The binder, a nanobody, covers a patch of strands and adjoining loops on an ASPIC/UnbV domain-containing protein from Thermoanaerobaculum. The surface mixes hydrophobic and charged side chains with exposed backbone. All structures and binding changes here are computed predictions rather than measurements.

Target sequence, possibly one domain of the protein: MKGYREVKVTLTGKRITCDPDPAVLYYKAGPDCVRFTFPGIPKNVDSVVIRWKDGQRPLFAGMGSAPSSVGSHLPDLITQGNCQVDGRYPYAVELYDAHGQLVAEVDPEVENQGDPP

Starting nanobody: QVQLVESGGGLVQAGDSLRLSCAASGRTSDIFLMAWFRQAPGKEREFVAAIIWSDGSTYYADSVRGRFTISKDNAKNTVNLRMNSLKSEDTAIYYCAATTAIIIMRNKFDKFYDYWGQGTQVTVSS

Numbering runs sequentially along each chain, without an antibody scheme. Initially, the binder's CDR3 loop pairs backbones with target Ile50, forms a salt bridge with Arg51, and rests against Val49, Leu74, Tyr96, His99 and Gly100. Every swap is in the binder, and each mutant is built from and compared with the reference, the best design so far.

## Position 101

How does swapping alanine 101 to asparagine in CDR3 affect predicted binding? It is essentially unaffected. Alanine rests against target Arg51, whereas asparagine makes a backbone hydrogen bond with target Trp52. Binder Asp114 also loses its salt bridge to Arg51, so gain and loss may cancel. The starting design remains the reference.

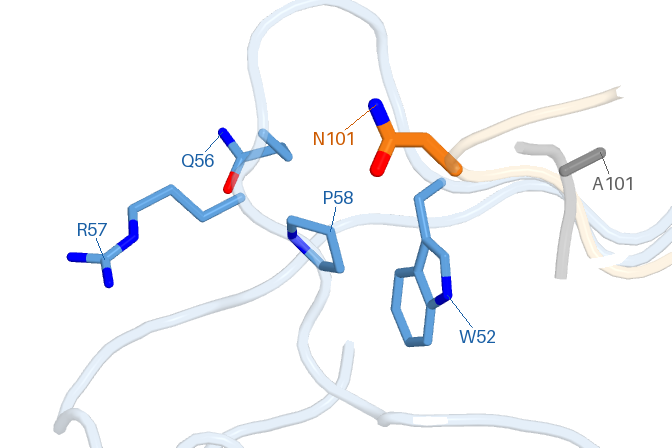
Alanine 101 to asparagine near target Trp52 and Arg57, with the old binder laid onto the new pose, the old side chain gray, the new orange and target residues blue. Dashes in these pictures mark polar contacts in a single prediction; some don't hold up in repeat predictions, and the text doesn't count them.

## Positions 52, 106 and 114

Do isoleucine 52 to asparagine, arginine 106 to serine and aspartate 114 to glutamate together improve binding? Yes, an improvement is predicted. In CDR2, position 52 gives up a faint contact with target Met63. In CDR3, Arg106 only brushes target Asp46 and Ser47, while serine's backbone hydrogen-bonds to Ser47. Glu114 keeps the salt bridge to target Arg51. The new bond may help, but no swap is tested alone. All three enter the reference.

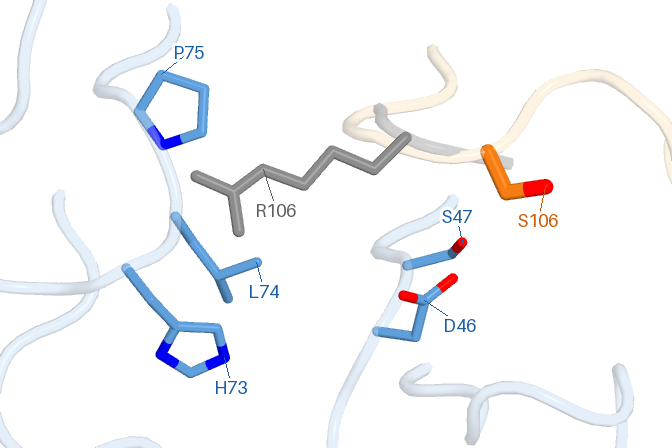
Arginine 106 to serine beside target Asp46 and Ser47.

## Position 54

True or false: with serine 54 to leucine in CDR2, predicted binding stays about equal? False; it is worse. Serine grazes target Met63, and leucine sits against target Gly62. The contacts do not explain the decline, and serine stays.

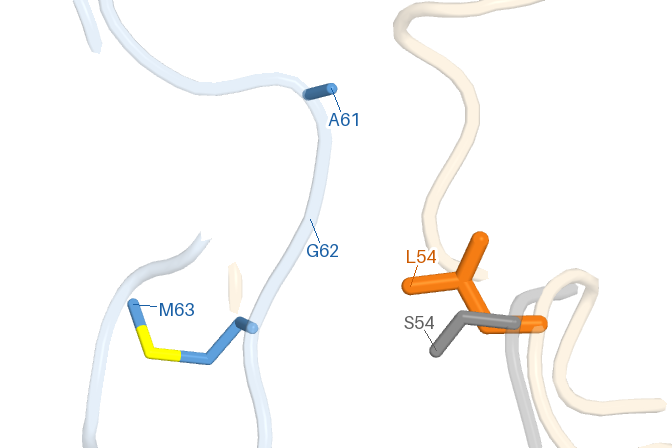
Serine 54 to leucine near target Gly62 and Met63.

## Positions 27 and 114

Would skipping the mutant with arginine 27 to tyrosine and glutamate 114 to histidine mean missing a better binder? No, predicted binding declines. In CDR1, tyrosine loses arginine's light contact with target Gly55 to Arg57. His114 still touches target Arg51, but without a salt bridge. Losing that charge pair is a plausible cause, though either swap could contribute. Neither is kept.

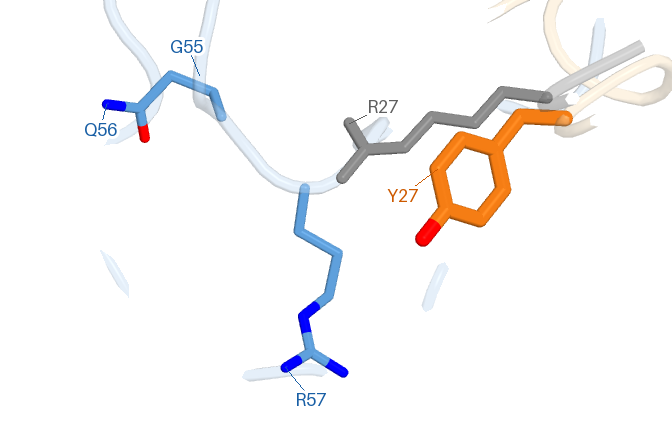
Arginine 27 to tyrosine near target Gly55, Gln56 and Arg57.

## Position 108

What does lysine 108 to arginine in CDR3 do to the predicted favourability of binding? It goes up. Both residues are positively charged and neither touches the target consistently in this comparison, so the contacts leave the gain unexplained. Arg108 joins the reference.

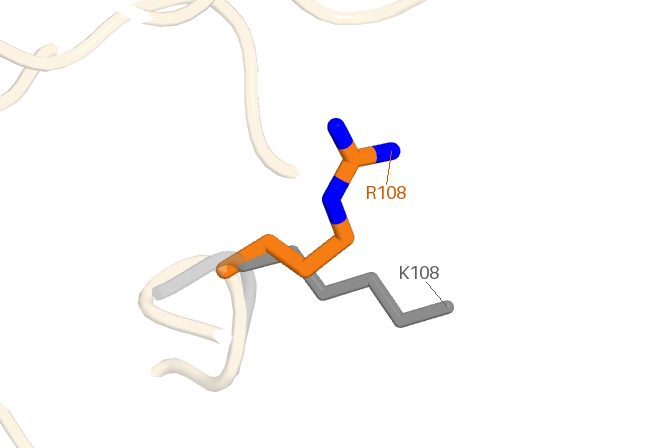
Lysine 108 to arginine, with no target residue close enough to draw.

## Positions 29, 103 and 112

Is a mutant with serine 29 to tyrosine, isoleucine 103 to methionine and phenylalanine 112 to tyrosine an improvement? No, a large regression is predicted. In the reference, CDR1's Ser29 has no lasting target contact. In CDR3, Ile103 skims target Val48, Val49 and Met63, while Phe112 lies against target Ser47, Val49 and Tyr96. The mutant cannot be placed reliably, so its contacts are unknown and no single swap can be blamed. The reference stands.

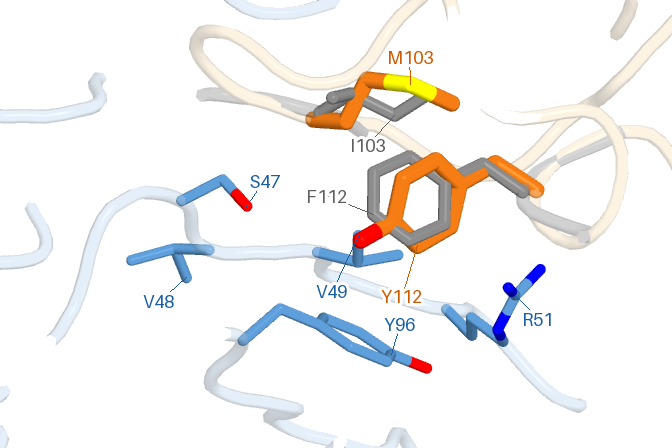
Phenylalanine 112 to tyrosine and isoleucine 103 to methionine, with target Val48, Val49 and Tyr96.

## Positions 103 and 112

Is it true that isoleucine 103 to tryptophan with phenylalanine 112 to glutamine leaves binding about the same? No, it is predicted to be far worse. Again the placement is uncertain. Tryptophan adds bulk near target Val48, and glutamine replaces the ring that covers target Val49 and Tyr96. Crowding or lost hydrophobic packing could be responsible. Both swaps are discarded.

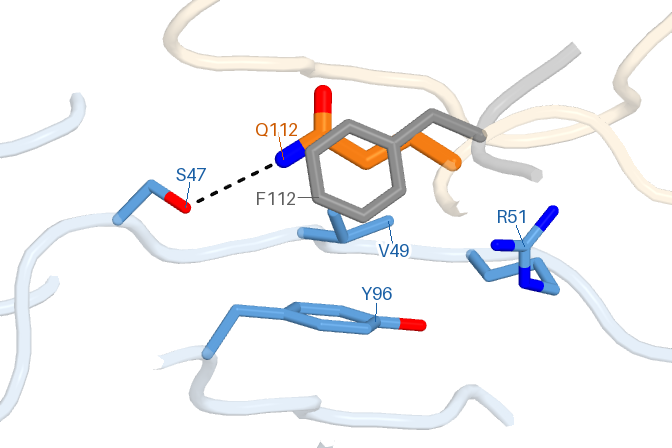
Phenylalanine 112 to glutamine, with target Ser47, Val49 and Tyr96.

## Position 109

Would leaving out phenylalanine 109 to histidine in CDR3 cost us a better binder? No, predicted binding falls sharply. Phenylalanine covers target His99 and Gly100, but histidine here reaches only Gly100. Binder Phe32, Met105 and Lys111 also lose contacts with target Met63, Pro75 and Arg51, respectively, suggesting a wider shift in this mutant. Phe109 stays.

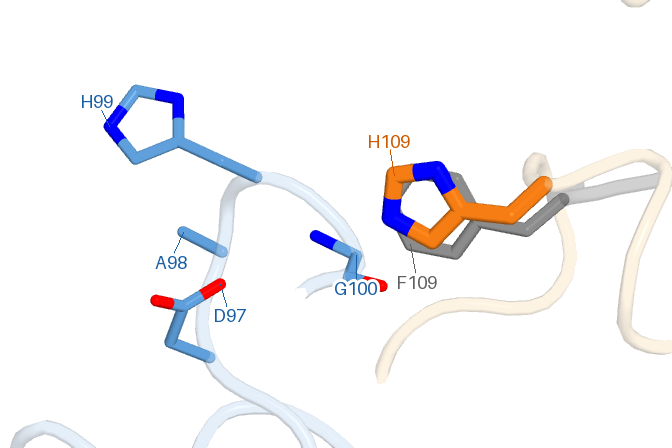
Phenylalanine 109 to histidine beside target His99 and Gly100.

## Position 105

How does predicted binding respond to methionine 105 to glycine in CDR3? It strengthens. Methionine presses against target Asp46, Leu74 and Pro75, while glycine just grazes Asp46 and Ser47. More contact is not always better: removing the side chain may relieve crowding or let the loop bend more comfortably. Gly105 is carried forward.

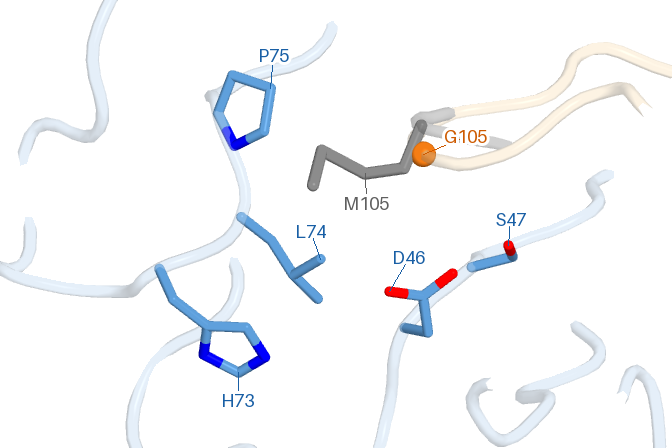
Methionine 105 to glycine near target Asp46, Leu74 and Pro75.

## Positions 27, 30 and 112

Do arginine 27 to asparagine, aspartate 30 to asparagine and phenylalanine 112 to tryptophan make a better binder? No, the prediction is worse. In CDR1, position 27 loses its slight contact with target Gln56 to Pro58, while position 30 still rests on Pro58. Trp112 meets the same target residues as phenylalanine. Removing two charges or enlarging the ring could matter, but the effects cannot be separated. None is kept.

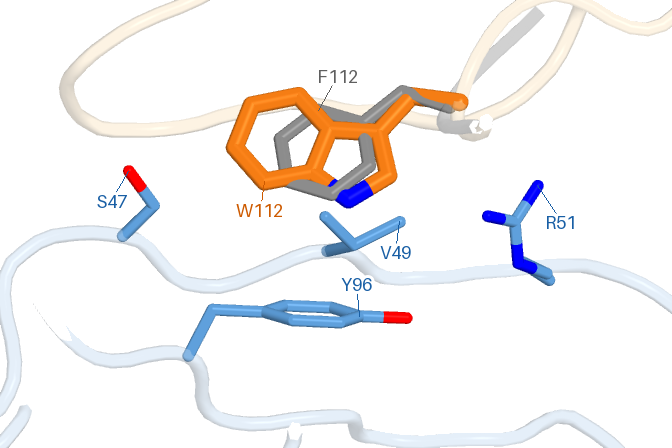
Phenylalanine 112 to tryptophan against target Ser47, Val49 and Tyr96.

## Position 105 again

True or false: glycine 105 to asparagine binds about as well as the reference? False; it is predicted to bind far worse. Where glycine makes only light contact, asparagine hydrogen-bonds to the backbone of target Asp46. That bond apparently cannot repay the loss of room or flexibility. Glycine stays.

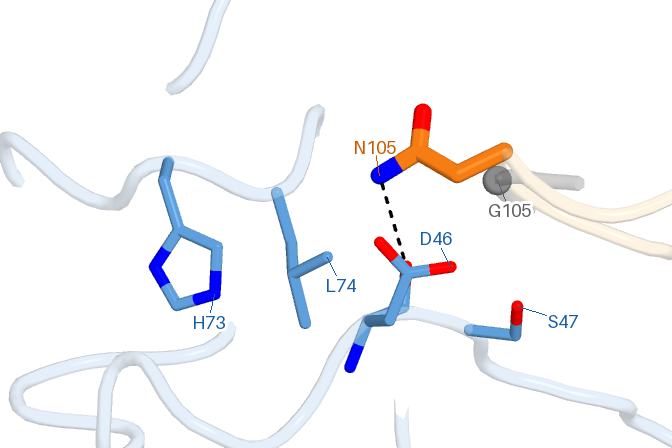
Glycine 105 to asparagine beside target Asp46 and Ser47.

## A ring at position 105

Would passing over glycine 105 to tyrosine mean missing a stronger binder? No, predicted binding drops steeply. Tyrosine reaches target Leu74 and Pro75, as methionine does, while binder Phe112 loses contact with target Ser47. All three side chains tried here trail glycine, suggesting that the loop needs space or glycine's backbone freedom. The reference is unchanged.

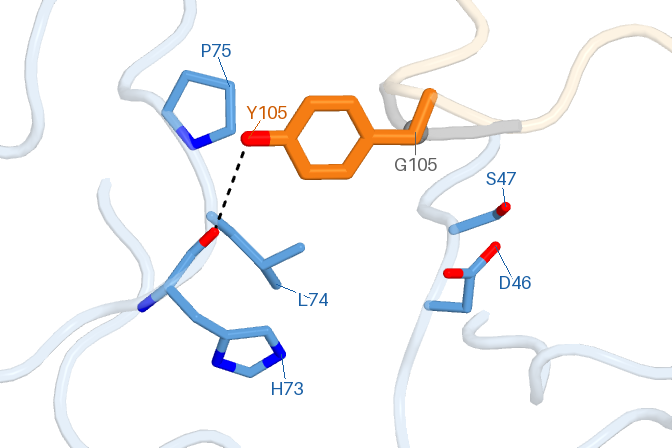
Glycine 105 to tyrosine near target Leu74 and Pro75.

## Position 109 again

How does phenylalanine 109 to isoleucine affect the predicted favourability of binding? It goes down. Isoleucine loses target His99 and makes only marginal contact with Gly100. A branched side chain seems to cover this loop less well than a flat ring, so hydrophobicity alone may not suffice. Phenylalanine is retained.

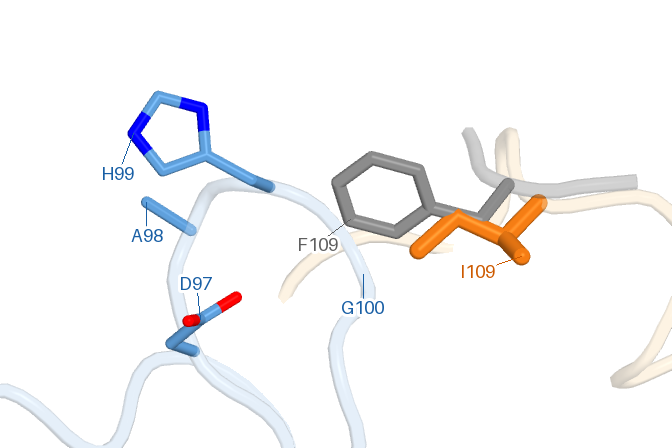
Phenylalanine 109 to isoleucine near target His99 and Gly100.

## Positions 102 and 104

Does isoleucine 102 to serine with isoleucine 104 to valine improve binding? No, it is predicted to be neither better nor worse. These CDR3 positions keep their backbone hydrogen bonds to target Ile50 and Val48, respectively. Ser102 still meets target Met63 and Leu77. Val104 retains target Phe38, Val48, Pro75 and Leu77, and adds Leu74. Backbone pairing needs no particular side chain, which may explain the tolerance. The reference keeps both isoleucines.

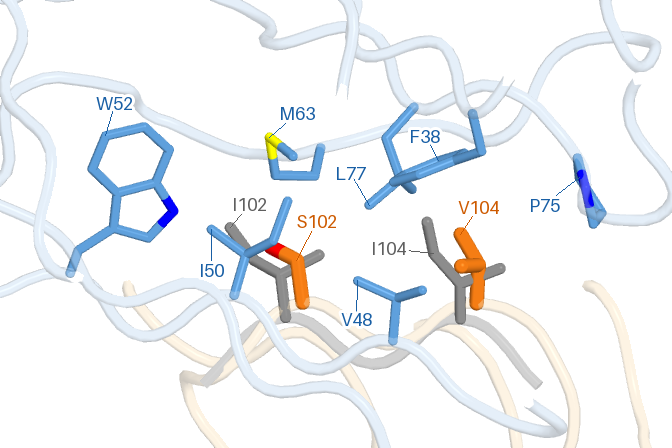
Isoleucine 104 to valine and isoleucine 102 to serine, with target Phe38, Val48, Ile50 and Leu77.

## Positions 109 and 111

Is binding about equal after phenylalanine 109 to proline and lysine 111 to proline? No, it is predicted to be much worse. In the reference, Phe109 covers target His99 and Gly100, and Lys111 hydrogen-bonds to Gly100's backbone. The mutant has no trustworthy placement. Prolines remove both side chains and constrain the backbone, so they may distort CDR3. Neither is adopted.

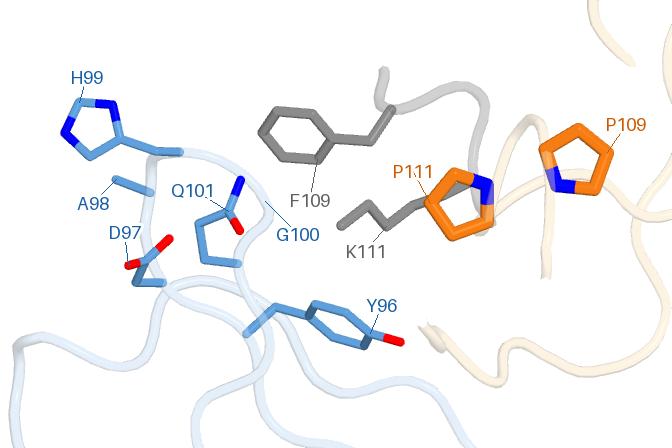
Lysine 111 and phenylalanine 109 to proline near target His99 and Gly100, with the mutant laid onto the earlier design's pose.

## Position 32

Would omitting phenylalanine 32 to tyrosine in CDR1 overlook a better binder? No, predicted binding is about the same. Phenylalanine only brushes target Met63, and tyrosine has no persistent contact, so little seems to be at stake. Phe32 stays.

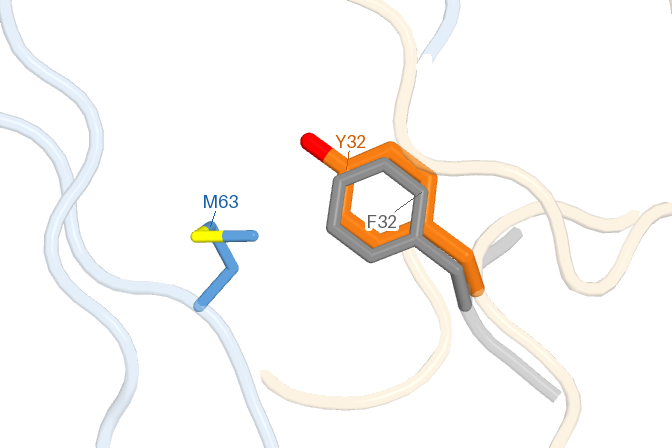
Phenylalanine 32 to tyrosine near target Met63.

## Positions 55 and 109

What happens to predicted binding with aspartate 55 to serine and phenylalanine 109 to histidine? It improves. Position 55, in CDR2, has no regular target contact before or after. His109 keeps the packing on target His99 and Gly100 and adds a hydrogen bond to Ala98's backbone. Binder Asp30 gains packing and a salt bridge with target Arg57, and binder Phe32 reaches target Leu77, while binder Ile102 loses target Met63.

The same histidine swap fares much worse earlier, with Met105 and Asp55 present. Its effect may depend on the rest of the binder, and neither swap can take sole credit. Both enter the reference.

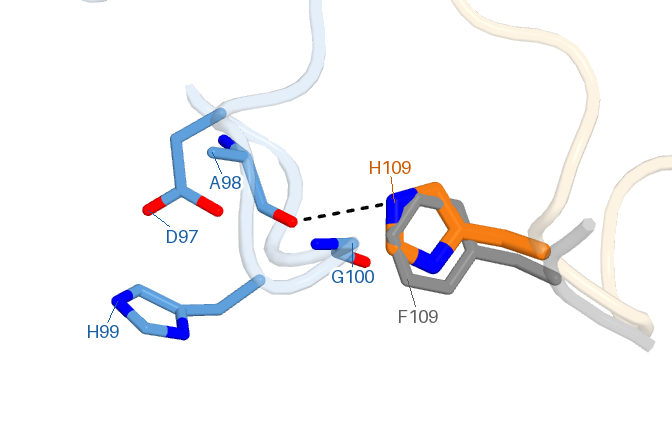
Phenylalanine 109 to histidine beside target Ala98, His99 and Gly100.

## Position 30

Is aspartate 30 to tryptophan an improvement? No, a regression is predicted. Tryptophan spreads over target Gln56, Arg57 and Pro58 but cannot keep the salt bridge to Arg57. Binder Phe32 loses target Leu77, and binder Thr100 loses its backbone hydrogen bond to Arg57. New contacts from binder Ile102 and Lys111 to target Met63 and Arg51 apparently do not compensate. Charge pairing seems to suit this spot better than bulk, and Asp30 stays.

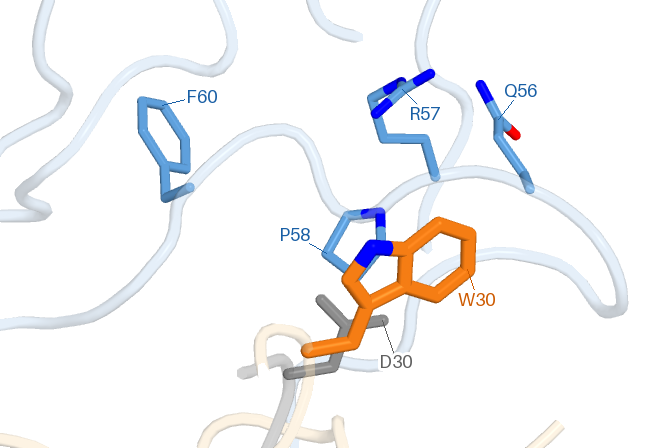
Aspartate 30 to tryptophan near target Gln56, Arg57 and Pro58.

## What this target wants

The best design carries Asn52, Ser55, Gly105, Ser106, Arg108, His109 and Glu114. It is predicted to bind far better than the starting nanobody, with a confidently modelled interface.

Final nanobody: QVQLVESGGGLVQAGDSLRLSCAASGRTSDIFLMAWFRQAPGKEREFVAAINWSSGSTYYADSVRGRFTISKDNAKNTVNLRMNSLKSEDTAIYYCAATTAIIIGSNRHDKFYEYWGQGTQVTVSS

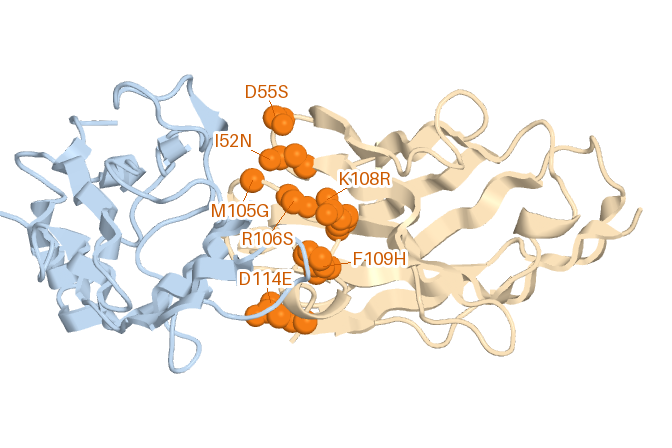
The final complex, with the target pale blue, the binder pale orange and side chains that differ from the start as orange spheres.

The predictions favor a CDR3 that pairs its backbone with the target's strands: binder 102 with Ile50, 104 with Val48, and 106 with Asp46. Isoleucine or valine at 104 covers the hydrophobic patch of target Phe38, Val48, Pro75 and Leu77. Glycine is preferred at 105, and phenylalanine at 112 suits target Val49 and Tyr96, although its replacements are never tested alone.

They also favor acidic residues at binder 30 and 114, facing target Arg57 and Arg51. The target's Ala98 to Gly100 loop suits a flat ring at 109, with histidine's value apparently depending on context. Binder Arg108, His109 and Lys111 all hydrogen-bond to that loop's backbone in the final model.

The predictions argue against side chains at 105, leucine at 54, isoleucine at 109, paired prolines at 109 and 111, changing 103 and 112 together, and trading either salt bridge for packing.